# Substitutions in a nanobody against the response regulator NasT

The target was the response regulator NasT from Jannaschia seohaensis, possibly a single domain of it: MDDTDQFRGSGGGGRALRVLIVEDDALIAMDAELMLLDAGQHVVGIAAEEDEAVRMALIHRPDVILLDLRLAKGGCGRRVAERLAGEVDVSIIFASGNLTPVMRERLAALSPAGMLGKPYGPDQLIGAIHELA

The starting nanobody (VHH) was: QVQLVESGGGLVQAGGSLRLSCAASESISNFNLIGWFRQAPGPEREFVATIVIDIGKTYYRNSVKGRFTISRDNAKNTVYLQMNNMKPEDTAVYYCAARNGPSVANPEYYDYWGQGTQVTVSS

Modelled complex:
């Protein structure tokens, strides 16, 4: 496993993950998009609403969804995860500004690949992405 | 119809400076984002810089941070790209683009494009 990292060139060329961003705050979404681009990842789309997020996930079939819990028009990231369960093979990283121990326990029932407290920076986001690889 | 017209391209020596202008045919306040992309020989347009028009927040590709500055003048309906300390790898056709949505870096999400202006950096 780790031997392949030693033989990778320093100039990049690793496989990019395909990421769907689900976030209703446009500035947070833009920040996340740039963090992912700078790390060599591919952003397949940005959704702000629950129905849009589900539709985009089915169309684009991303490797990862960066999924905010509160979405536009009363949408909910937990419902997005529940609606996609069994429909696509995707890893979900939840993002929340209210990531209390109680909330972490509730989200754990959905078997997410990770959870990020907002505000997050590049190290936290890219670290969570790298744990999936 | 929205029109974007780039100007200010040309030949510059390495280490030199150029300022590009993107004049819009309507108020730039009608757009969420206006930004710059570039295309060197090869298939893809590369994100360079974008400004969020209403609040002035800016985004830059890492390779140009600290050298390029994007700015806006709402009264003139113009967005500028000040390019300092230019390098031969900055040689490209530079395109202005505008959009009403949240994507910063992906050219597929920009709705309006200018015709492009050539920038050439000689070593």

Residues are numbered sequentially along each chain, without an antibody numbering scheme. All structures and binding outcomes here came from computation, not measurement.

The site on NasT combined a helical face, including Ala26, Leu27, Met30, Asp31, Glu33, Leu34 and Asp38, with a loop running through Val43 to Ile46. The nanobody's CDR2 lay against the helix, while CDR3 reached both helix and loop. Each candidate was made from the baseline, the best design up to that point, and compared with it.

## G101K

G101K was predicted to impair binding severely. Gly101 in CDR3 had only grazed the target's Met30, and with lysine there the complex could not be modelled reliably. Glycine allows backbone angles that other residues resist, so the loop may have needed its flexibility or small size. The starting design remained the baseline.

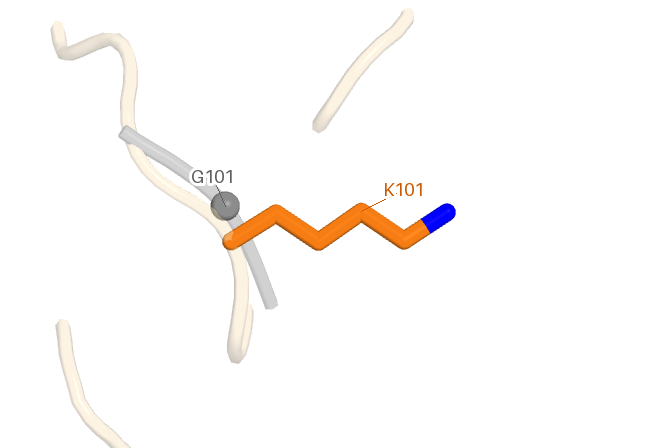
Close-up of G101K, with the old side chain gray and the new one orange; target residues, blue in these close-ups, are too distant to appear here. Each close-up shows one of several predicted models, with close polar atoms joined by dashes; the description keeps to bonds found in a majority of the models.

## P102V

P102V ranked higher and became the baseline. Pro102 in CDR3 had rested against the target's Ala26 and Ile46. Valine kept those contacts and also reached Met30, suggesting that its compact, branched side chain filled this nonpolar patch more completely.

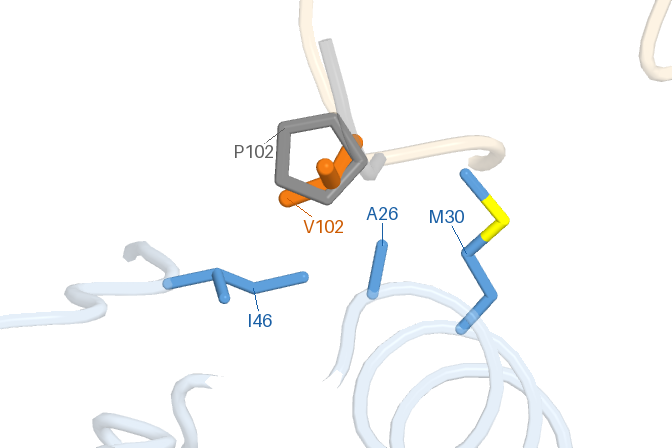
P102V with the target's Ala26, Met30 and Ile46.

## I55E

The I55E candidate was expected to be a much weaker binder and was dropped. Ile55 in CDR2 had lain against the target's Leu27, which glutamate only brushed. Framework Asn62 also lost contact with the target's Asp38. A carboxylate prefers water to a leucine surface, so losing hydrophobic contact was a likely cause.

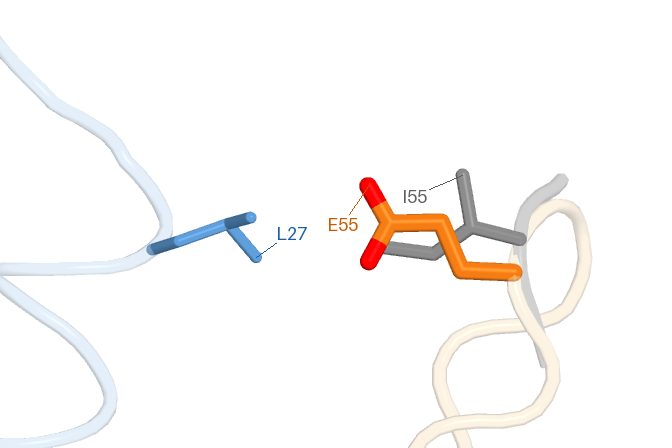
I55E beside the target's Leu27.

## S103N

S103N ranked far lower and was not kept. Ser103 in CDR3 had formed a hydrogen bond with the target's Glu33, whereas the asparagine candidate had no dependable binding geometry. Asparagine can also donate hydrogen bonds, but its larger amide may not have fitted where the hydroxyl sat.

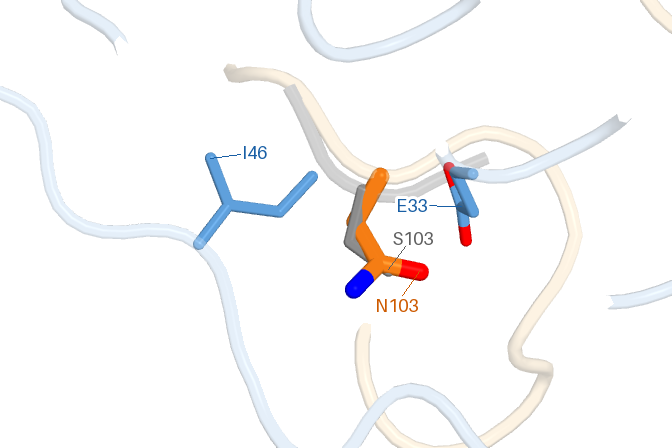
S103N with the target's Glu33 and Ile46.

## V102A

V102A was predicted to be highly damaging, so valine stayed. Alanine still touched the target's Ala26 but no longer reached Met30 or Ile46. Other contacts disappeared too: the nanobody's Val52 with Met30, Val104 with Leu34, and Tyr109 with Gly45. A new backbone hydrogen bond between the nanobody's Asn62 and the target's Asp38 did not compensate. Underfilling the patch seemed to loosen the wider interface.

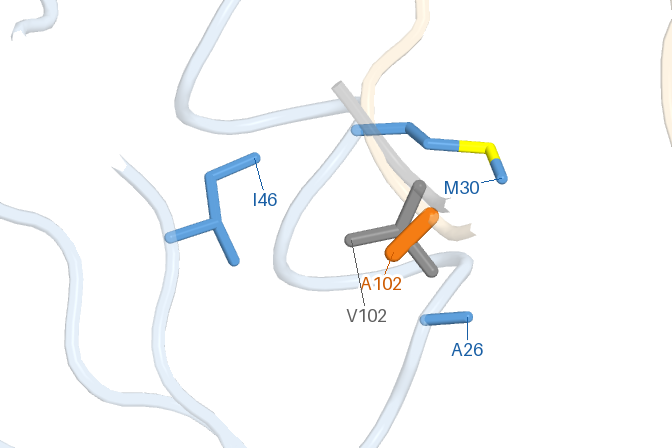
V102A with the target's Ala26, Met30 and Ile46.

## V104S

With V104S, the nanobody was predicted to bind far more weakly, and the baseline stood. Val104 in CDR3 had nestled against the target's Met30 and Leu34 and made a backbone hydrogen bond with Glu33. No trustworthy complex emerged with serine. Since serine has the same backbone groups, the loss of nonpolar bulk was the more plausible explanation.

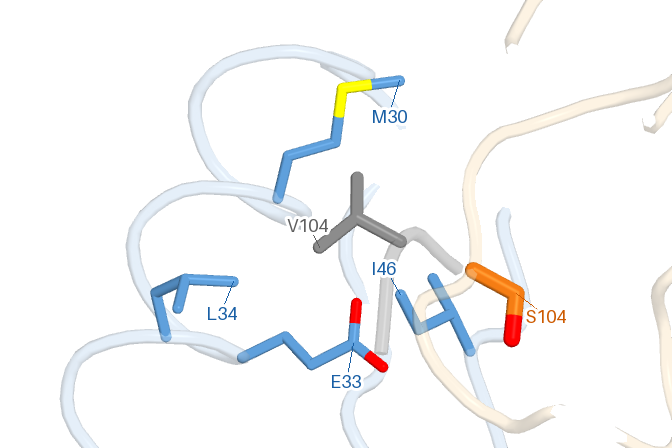
V104S laid onto the earlier design's pose, with the target's Met30, Glu33, Leu34 and Ile46.

## S103K

S103K was predicted to impair binding greatly and was discarded. The nanobody's Ser103 had bonded to the target's Glu33, so lysine might have seemed a natural salt-bridge partner, yet the candidate's placement on NasT was uncertain. Complementary charge helps only if the side chain fits, and lysine was probably too long.

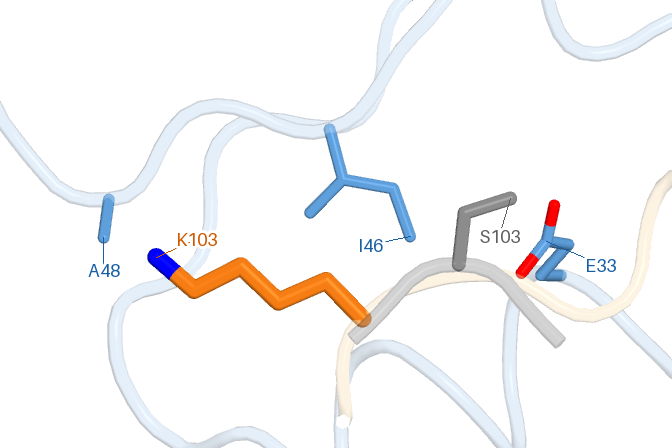
S103K with the target's Glu33, Ile46 and Ala48.

## S103A

S103A also ranked far below the baseline and was set aside. Alanine removed the hydroxyl that had bonded to the target's Glu33, and no reliable complex was found. Crowding could hardly explain this result, which suggested that the hydroxyl itself mattered.

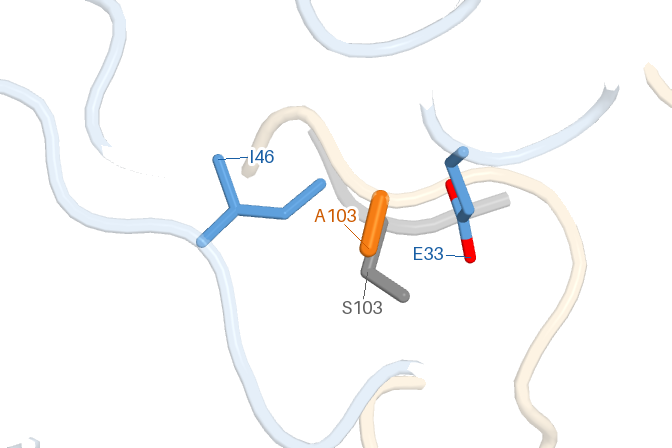
S103A with the target's Glu33 and Ile46.

## G101R

The G101R candidate was expected to be a far weaker binder, so glycine was retained. As with lysine, replacing a residue that only skimmed the target's Met30 left the binding geometry unresolved. Both replacements were long and positively charged, so size, charge and backbone strain could not be told apart as causes.

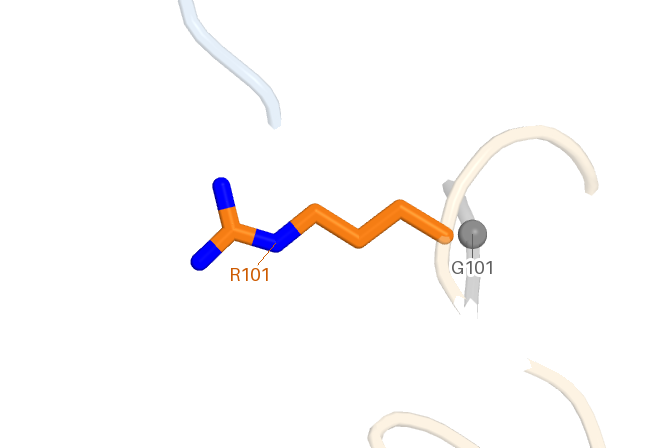
G101R laid onto the earlier design's pose, with no target residue near enough to be drawn.

## L33M

L33M was predicted to be very damaging and was not carried forward. The nanobody's Leu33, in CDR1, had pressed against the target's Met30, but the methionine candidate gave no convincing complex. Both residues are hydrophobic and similar in size, so leucine's branched shape may have mattered, though the contacts did not establish this.

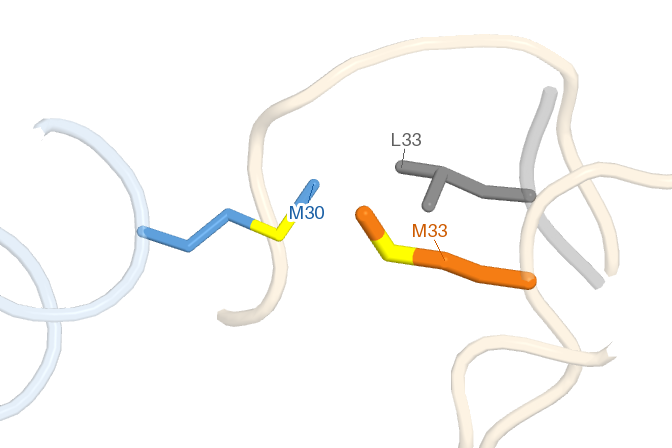
L33M beside the target's Met30.

## V102L

V102L ranked much lower, leaving valine in place. Leucine still met the target's Ala26 and Ile46 but lost Met30. The nanobody's Val104 also parted from Leu34, and its Asn62 from Asp38. With both smaller and larger side chains faring poorly, this patch appeared to select for shape as well as hydrophobicity.

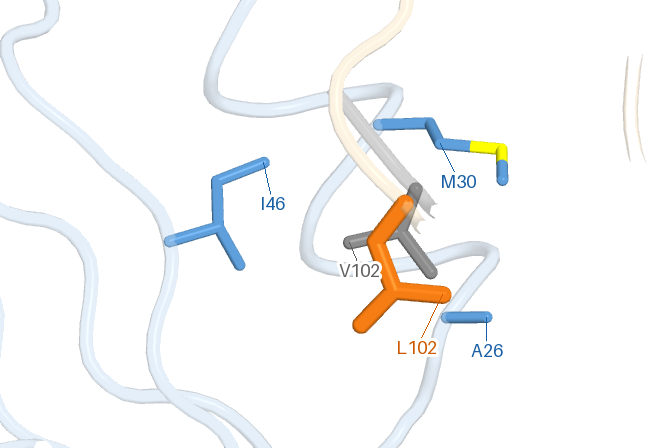
V102L with the target's Ala26, Met30 and Ile46.

## Y109F

Y109F was predicted to be tolerated, with no clear change, and the baseline kept tyrosine. Tyr109 in CDR3 had hydrogen-bonded to the backbone of the target's Val44 and lain against Gly45. Phenylalanine preserved the ring contact without the bond. The hydroxyl therefore seemed dispensable, perhaps because water could satisfy that backbone group equally well.

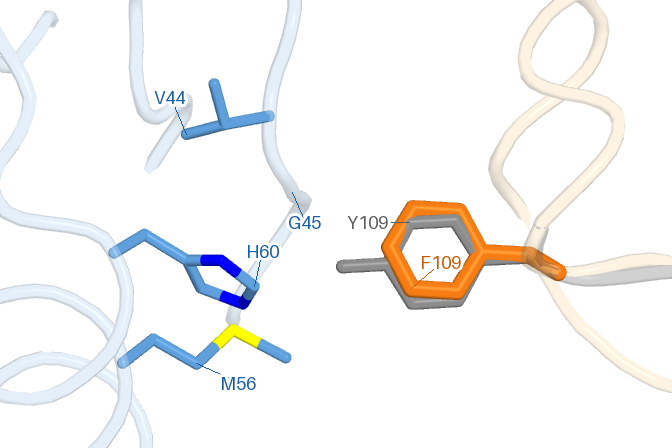
Y109F with the target's Val44, Gly45, Met56 and His60.

## Y59H

Y59H ranked about level with the baseline and was not adopted. Tyr59 in CDR2 had covered the target's Met30, Asp31 and Leu34, with a hydrogen bond to Asp31. Histidine kept Met30 and Leu34 but lost Asp31, while the nanobody's Tyr109 gained side-chain packing against the target's Val44. A ring over the nonpolar residues may have supplied most of this position's value.

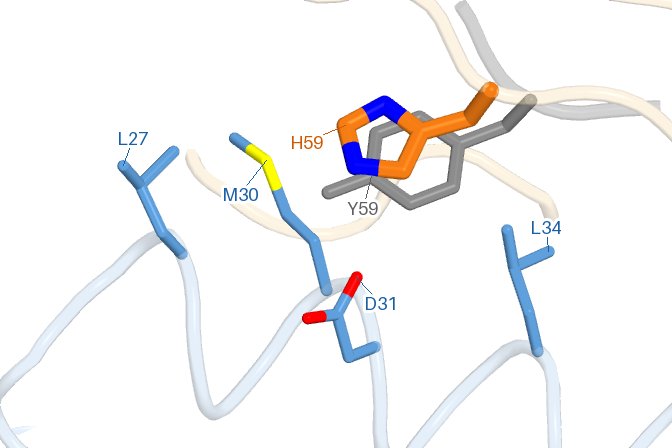
Y59H with the target's Leu27, Met30, Asp31 and Leu34.

## S103T

S103T was predicted to improve binding and joined P102V in the baseline. Where serine had bonded to the target's Glu33, threonine bonded to the backbone of Ile46. Unlike asparagine, lysine and alanine, it preserved a hydroxyl close to the main chain, and its extra methyl group may have helped steady the loop. The position seemed to need a small hydroxyl residue more than a particular partner.

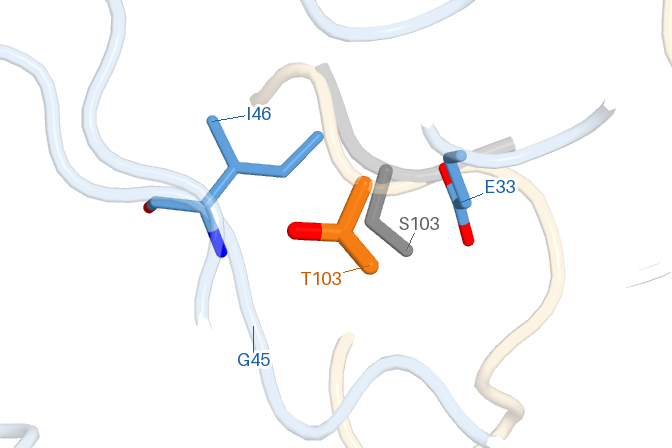
S103T with the target's Glu33, Gly45 and Ile46.

## R99Q

The R99Q candidate was predicted to bind more tightly and became the baseline, now R99Q/P102V/S103T. Neither arginine nor glutamine at this CDR3 position made lasting contact with NasT. However, the nanobody's Asn106 gained a hydrogen bond to the backbone of the target's Val43. The benefit was presumably indirect, perhaps through a small adjustment of CDR3.

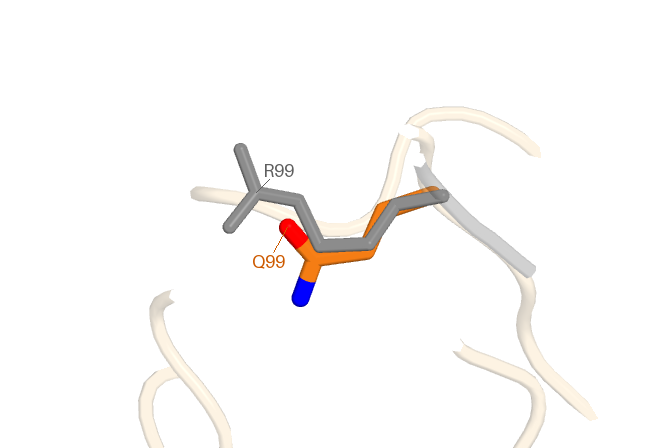
R99Q, with no target residue near enough to be drawn.

## Y109H

Y109H was predicted to leave binding essentially unchanged, so tyrosine stayed. In this baseline, the nanobody's Tyr109 lay against the target's Val44 and Gly45 and hydrogen-bonded to His60 and the Val44 backbone. Histidine kept only the backbone bond, while the nanobody's Thr103 regained its bond to the Ile46 backbone, which had lapsed in the baseline. Together with Y109F, this suggested that no single interaction of the tyrosine was essential.

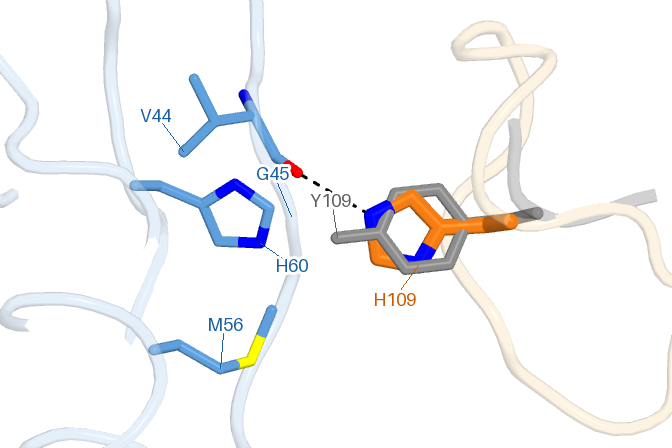
Y109H with the target's Val44, Gly45, Met56 and His60.

## The resulting design

The best design carried R99Q/P102V/S103T. It ranked far higher than the starting nanobody, and its interface was predicted with confidence.

Its sequence was: QVQLVESGGGLVQAGGSLRLSCAASESISNFNLIGWFRQAPGPEREFVATIVIDIGKTYYRNSVKGRFTISRDNAKNTVYLQMNNMKPEDTAVYYCAAQNGVTVANPEYYDYWGQGTQVTVSS

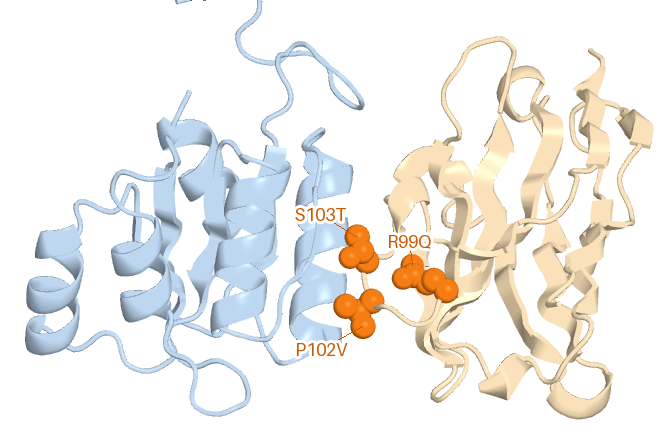
The whole final complex, with the target pale blue, the nanobody pale orange and the side chains that differ from the start as orange spheres.

## What NasT wants from a binder

The predictions favored close nonpolar packing around the target's Met30, which was surrounded by the nanobody's Val52, Tyr59, Val102 and Val104. Valine fitted best at position 102, spanning the target's Ala26, Met30 and Ile46. Hydrophobic residues were also preferred at position 104, against Met30 and Leu34, and at position 55, against Leu27.

Polar contacts bordered this core. The nanobody's Lys57 and Lys65 formed salt bridges with the target's Asp31 and Asp38, respectively, though neither lysine was varied. Val104 and Ala105 made backbone hydrogen bonds with the target's Glu33, and Asn106 and Tyr109 bonded to the backbone of its loop. The predictions favored a small hydroxyl residue at nanobody position 103, preferably threonine, and glutamine over arginine at 99. Positions 59 and 109 accepted the other aromatic rings tried, without gain.

The changes they disfavored were long, positively charged replacements for Gly101, polar residues at 55 or 104, alanine or leucine at 102, loss of the hydroxyl at 103, and methionine in place of the nanobody's Leu33.